Researcher: The target is an IS116/IS110/IS902 family transposase from Paenibacillus.

Target sequence: MANRETVTKRLNSAVNQIHRWVDIVFPELRQVFKILTCTSSIATLRLFPLPSDISQLNTEQVLAGWKQYVKRHAGVKRAELLITLAKSSVGTTQALHAYKLHLGQLLEEYDLASVSLNRLSMS

Starting minibinder: MSIEDMKKALRLLKEMIKDLEEMREAVKRDPKDPKLLEDVAESLGMSYKEARKKSKEELLKDIQKLKEDYQKLYDEIEKKLKEAEQ

In silico complex, binder last:
């Protein structure tokens, strides 16, 4: 039986693992988004999880991607900075297939915990 | 990072730091303005609901910390640029 405390612990665990993933694969994301769970940061991980996925895009392409998930003004300057920093990323370039699969799993866990908390808050 | 990319990052960071200082001053004048709070929430990476619950003093502290973090990144890139131009 899931309760608020249990679901909160699962959410925190998913968030902590996403932080660790970002530090290994895409550390520049943390330099741009200080709170990795903000909607623009999560949208980046869904759409452009690797530095190489975003570094060759222009600002308009990044903003178009973010607009699928973000209602408010995704920062043009923030998008441009992220693209610029990603070009010289210090994130790992090894085992990227495995890392992308793991991120997909972490995002699913994050989404499930978030939905469960919303349902518990509504009941 | 190429020299061109470093110069671009420095320009962007300088503008973003300026925007945050203007935002901090606006919070001092009217910490309850809904449009301002939307911008503050986006900049700080929190929801509008979370930002609305924060006191004026908490918002000012959070904005100042973000400015300081971007300034630190600016200084790091500026050092690298000076080394690359030598």
């Amino acid at each position: 039986m899931a309760n608020r405390e249990t679901v909160t612990k699962r959410l925190n665990s998913a968030v902590n693992q996403i932080h660790r993933w970002v530090d290994i694969v895409f550390p520049e994301l943390r330099q741009v988004f200080k709170i990795l769970t903000c909607t623009s940061s999560i949208a980046t991980l869904r759409l452009f999880p690797l530095p190489s996925d975003i570094s060759q895009l222009n600002t308009e392409q990044v903003l178009a991607g973010w607009k699928q998930y973000v209602k408010r003004h995704a920062g043009v300057k923030r998008a441009e900075l992220l693209i610029t920093l990603a070009k010289s990323s210090v994130g790992t370039t090894q085992a990227l297939h495995a890392y992308k699969l793991h991120l997909g799993q972490l995002l699913e866990e994050y989404d499930l915990a978030s939905v469960s908390l919303n349902r518990l808050s509504m009941s | 990072m190429s020299i061109e990319d470093m110069k671009k990052a420095l320009r962007l960071l300088k503008e973003m730091i300026k925007d945050l200082e203007e935002m901090r001053e606006a919070v001092k004048r009217d910490p309850k303005d809904p449009k301002l709070l939307e911008d503050v929430a986006e900049s700080l990476g929190m929801s509008y609901k979370e930002a609305r619950k924060k006191s004026k003093e908490e918002l000012l502290k959070d904005i100042q910390k973000l400015k300081e973090d971007y300034q630190k990144l600016y200084d790091e890139i500026e050092k690298k640029l000076k080394e690359a131009e030598q």

Modeller: All structures and binding outcomes here are computed, not measured.

Researcher: What do the binder substitutions K8Y and G45W do?

Modeller: They are predicted to be severely deleterious, leaving no reliable pose. K8 originally forms a salt bridge with target E80, and G45 sits in a loop near target I35 and C38. Losing the charge pair or crowding the loop could each be responsible.

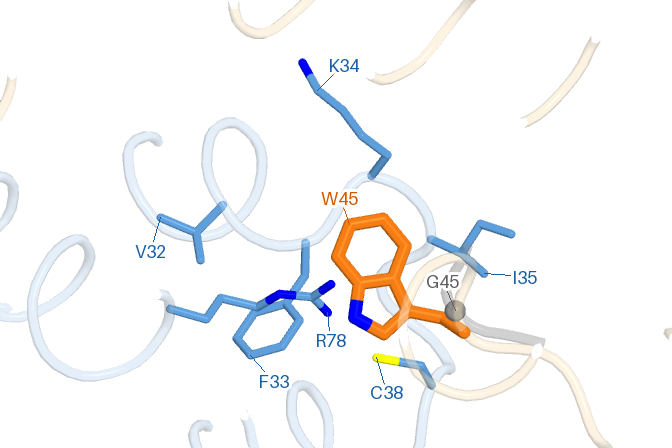
G45W overlaid on the earlier pose near target I35 and C38, with the old side chain gray, the new one orange and the target blue. Each close-up shows one of several predicted models, with close polar atoms joined by dashes; the text counts only contacts that most of the models share.

Researcher: What about E42D with Y70L?

Modeller: The pair ranks far lower, with no dependable placement. In the baseline, E42 on helix 2 hydrogen-bonds to the target backbone at A74 and G75, and Y70 on helix 4 does so at V32. Both replacements are smaller, but their effects cannot be separated.

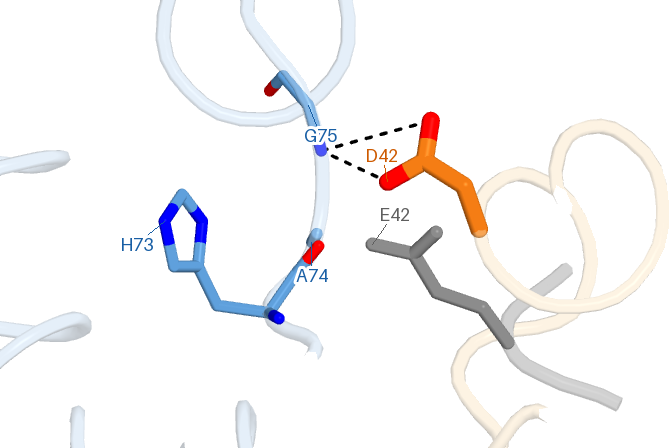
E42D beside target H73, A74 and G75.

Researcher: And Y70F alone?

Modeller: It is predicted to be beneficial and becomes the baseline. Removing the hydroxyl ends the hydrogen bond to target V32, and the ring only grazes Q31, V32 and R78. Perhaps that bond does not repay the cost of taking a hydroxyl out of water.

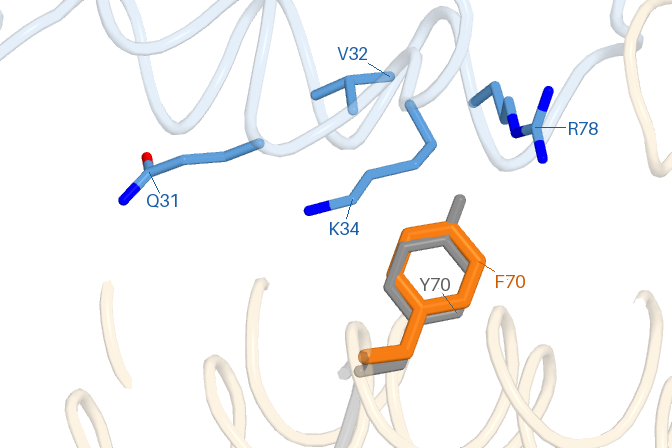
Y70F near target Q31, V32 and R78.

Researcher: How does A9Y fare?

Modeller: It is expected to hurt badly. A9, on helix 1, lightly touches target L81 and T84, whereas the tyrosine variant has no trustworthy pose. There is probably too little room for a ring between the helices.

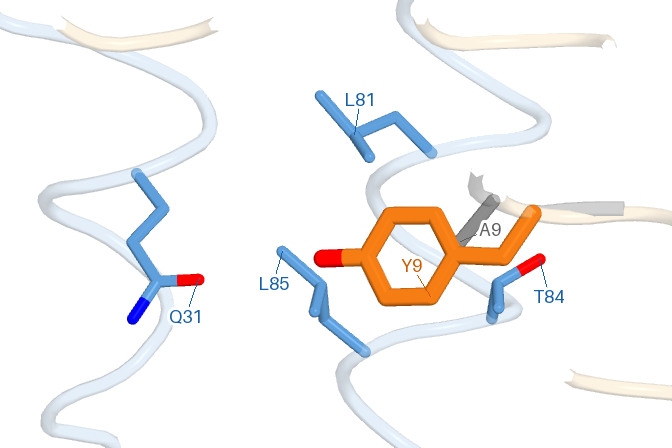
A9Y facing target L81 and T84.

Researcher: The next round combines K8N and L12K.

Modeller: Predicted affinity is much lower, and the pose becomes uncertain. Asparagine cannot keep K8's salt bridge to target E80. L12 lies against target K77, E80 and L81, so lysine would bring charge onto a partly greasy patch. Either could matter.

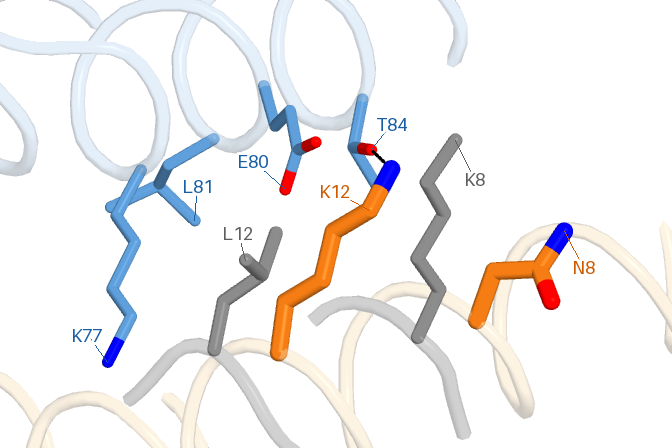
L12K and K8N with target K77, E80 and L81.

Researcher: What happens with D5E?

Modeller: It is predicted to be neutral, so D5 stays. Aspartate rests on target T84 and forms a salt bridge with K87. The longer glutamate instead leans on K87 and hydrogen-bonds to S88, apparently an even trade.

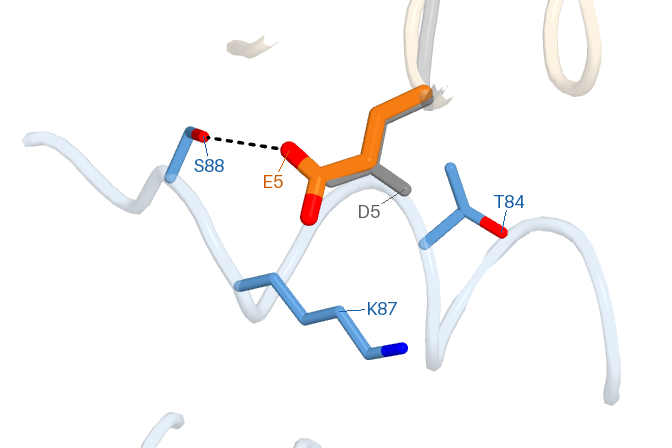
D5E alongside target T84, K87 and S88.

Researcher: And L66F, on helix 4?

Modeller: That ranks far lower. Leucine only brushes target K34 and R78 in this baseline, while phenylalanine presses against both, and binder E15 gains a salt bridge to target K77. These added contacts do not explain the loss.

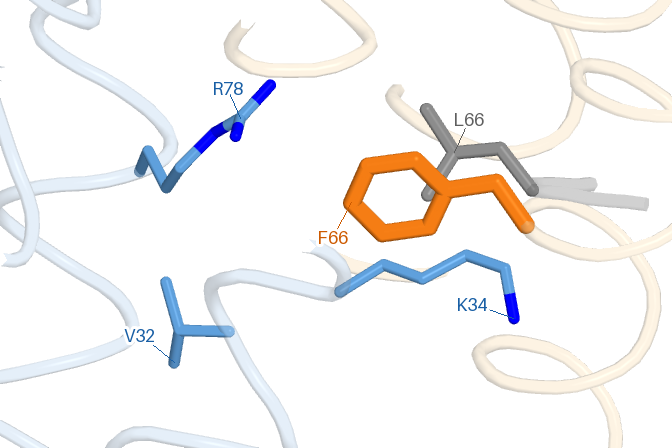
L66F near target K34 and R78.

Researcher: What comes of K8M with L13Y?

Modeller: Together they are predicted to be damaging. Methionine gives up the salt bridge to target E80 and settles on T84. Tyrosine keeps L13's contact with target L81 and adds a hydrogen bond to the Q31 backbone. The lost charge pair may outweigh that gain, though neither substitution is isolated.

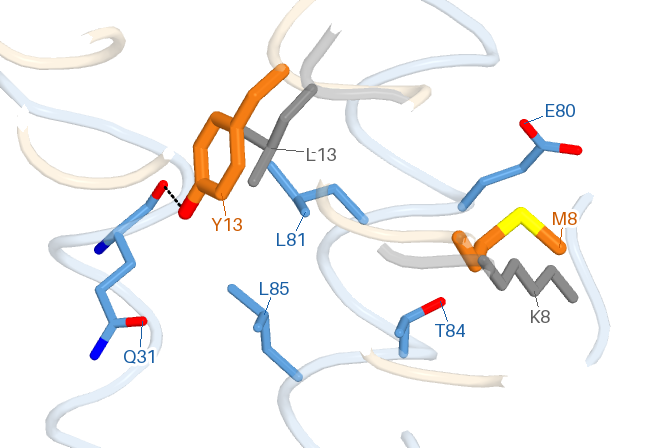
L13Y and K8M with target Q31, E80, L81 and T84.

Researcher: How about G45F?

Modeller: It is predicted to be strongly deleterious, with no credible pose. Here the loss belongs to position 45 alone. As with tryptophan, the ring may not fit near target I35 and C38, or the loop may need backbone angles that glycine adopts most easily.

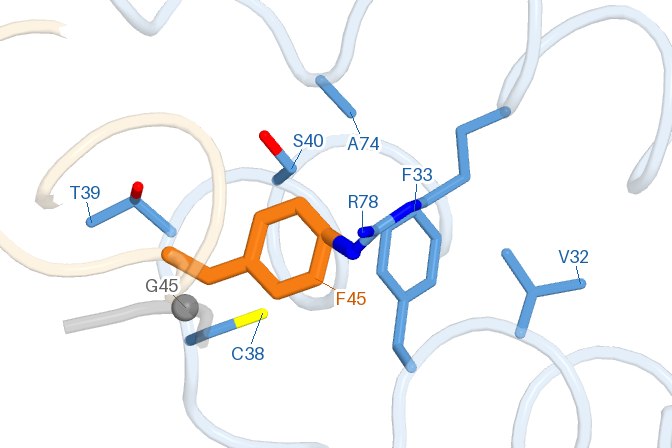
G45F near target V32, F33 and C38.

Researcher: What if L13H accompanies E15L?

Modeller: The design ranks much lower and cannot be placed reliably. Histidine makes the contact with target L81 more polar, while leucine removes a negative charge beside target K77. Both are plausible costs for helix 1.

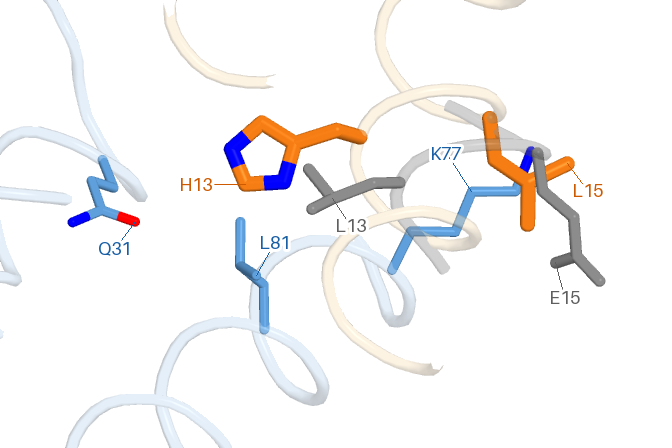
L13H and E15L with target Q31, K77 and L81.

Researcher: And D5S with D19N?

Modeller: Predicted affinity falls sharply. The neutral replacements lose the salt bridges to target K87 and K77. Binder K8 and R11 also lose theirs to target E80. E15 picks up K77, but that seemingly cannot compensate.

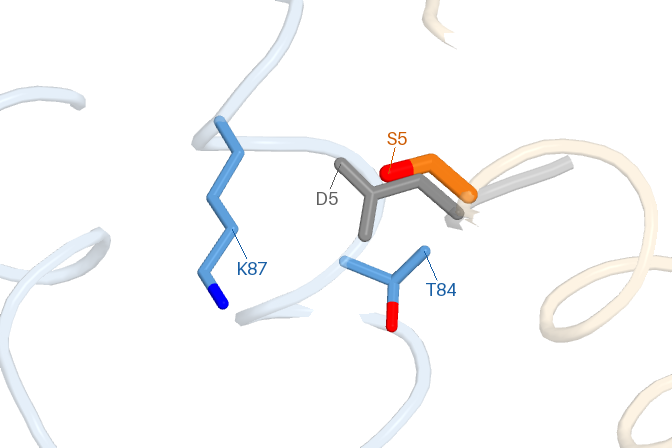
D5S beside target T84 and K87.

Researcher: What does I77R do?

Modeller: It is expected to hurt greatly, and no convincing pose remains. Binder I77, on helix 4, makes only slight contact with target L85. A long, charged arginine may suit neither that hydrophobic neighbor nor the binder's own packing.

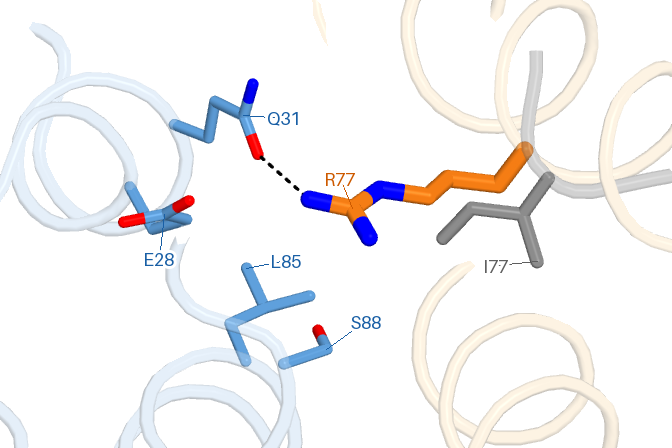
I77R near target Q31, L85 and S88.

Researcher: How does D19F compare?

Modeller: It ranks far below the baseline. Aspartate pairs with target K77, whereas phenylalanine finds no lasting contact, and binder R11 loses its bridge to target E80. This single substitution suggests that the negative charge at 19 matters.

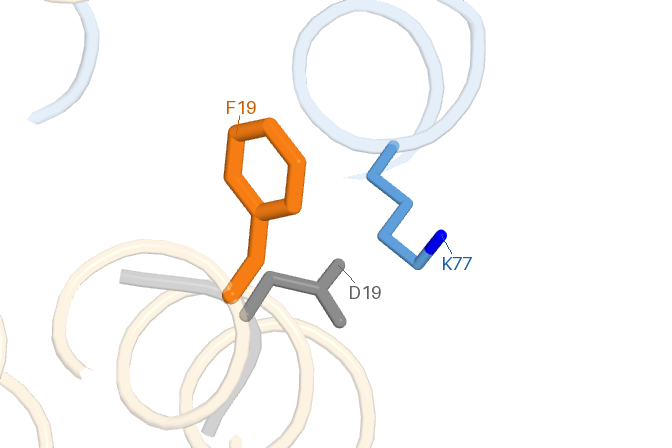
D19F opposite target K77.

Researcher: What about E42L with K65E?

Modeller: The combination is predicted to be advantageous and becomes the baseline. E42, which by now forms a salt bridge with target R72, gives way to a leucine lying against that arginine. K65E removes a positive charge close to target K34, though the glutamate scarcely touches it. Binder L66 also settles against K34, while R11 loses its bridge to E80. Nonpolar packing, relieved repulsion or both could explain the gain.

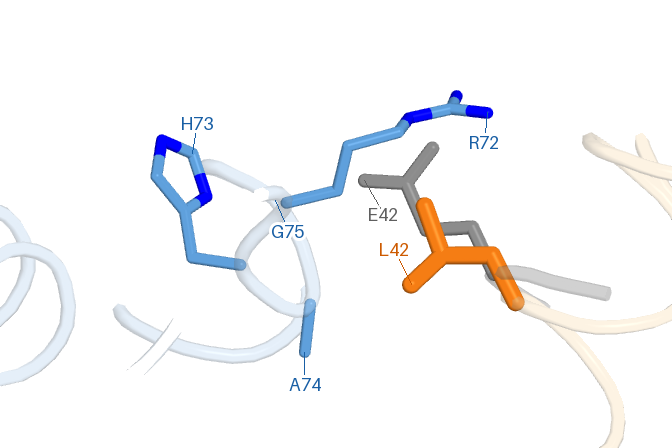
E42L beside target R72 and H73.

Researcher: And L44S with L73I?

Modeller: They are predicted to be highly damaging. Position 44 still skims target I35, and position 73 still rests on target Q31, so the contacts offer no explanation. Serine and isoleucine both favor helices less than leucine does, which might contribute.

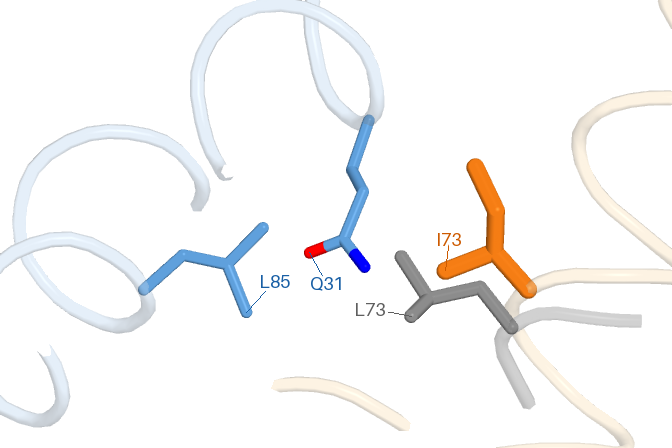
L73I near target Q31 and L85.

Researcher: What is the effect of E76D?

Modeller: It is predicted to be tolerated, without gain, so E76 remains. Glutamate only just reaches target Q31, and the shorter aspartate has no persistent contact. This position appears peripheral.

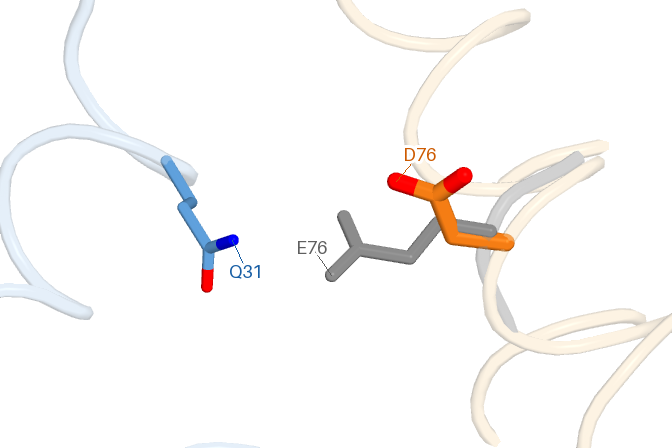
E76D near target Q31.

Researcher: And E65D with L73S?

Modeller: Predicted affinity is far lower. Aspartate keeps the charge but loses the light touch on target K34, and serine gives up most of the packing on target Q31. Binder D5 and K8 also lose packing on target T84 and E80. Both rounds that replace L73 fare poorly, but neither changes it alone.

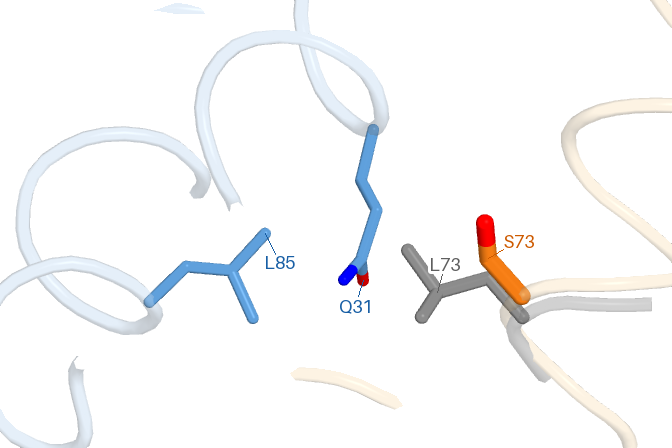
L73S near target Q31 and L85.

Researcher: Which design comes out best overall?

Modeller: The one carrying Y70F, E42L and K65E, which ranks far higher than the start and has a confidently predicted interface.

Final sequence: MSIEDMKKALRLLKEMIKDLEEMREAVKRDPKDPKLLEDVALSLGMSYKEARKKSKEELLKDIQELKEDFQKLYDEIEKKLKEAEQ

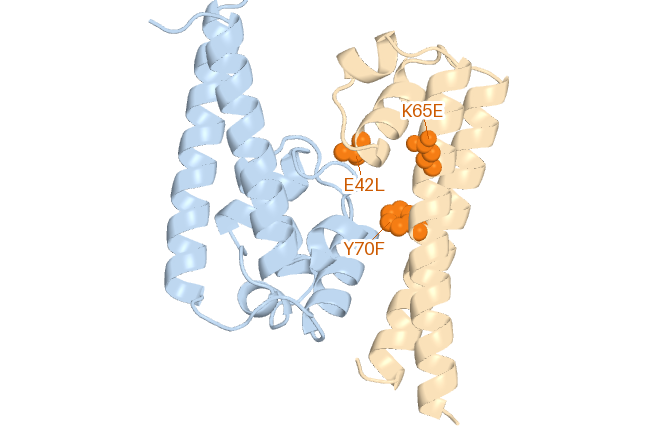
The final complex, with the target pale blue, the binder pale orange and the substituted side chains as orange spheres.

Researcher: So what does this target want from a binder?

Modeller: The predictions favor a helix 1 with hydrophobic L12, L13 and M16 around target L81, flanked by complementary charges: K8 for target E80, D19 for K77, and either acid at position 5 near K87. At the tip, binder M1 covers target T84, L85 and S88.

On helix 2, the favored design places D39 and L42 against target R72, while the S43 backbone hydrogen-bonds to R78. On helix 4, it has phenylalanine at 70, leucine at 73 against target Q31, and L66 and D69 against target K34, with glutamate nearby at 65. The support for L42 and E65 is joint.

The predictions argue against aromatic bulk at binder positions 9, 45 and 66, arginine at 77, and stripping helix 1 of its charge pairs. Extra contacts alone do not ensure higher predicted affinity.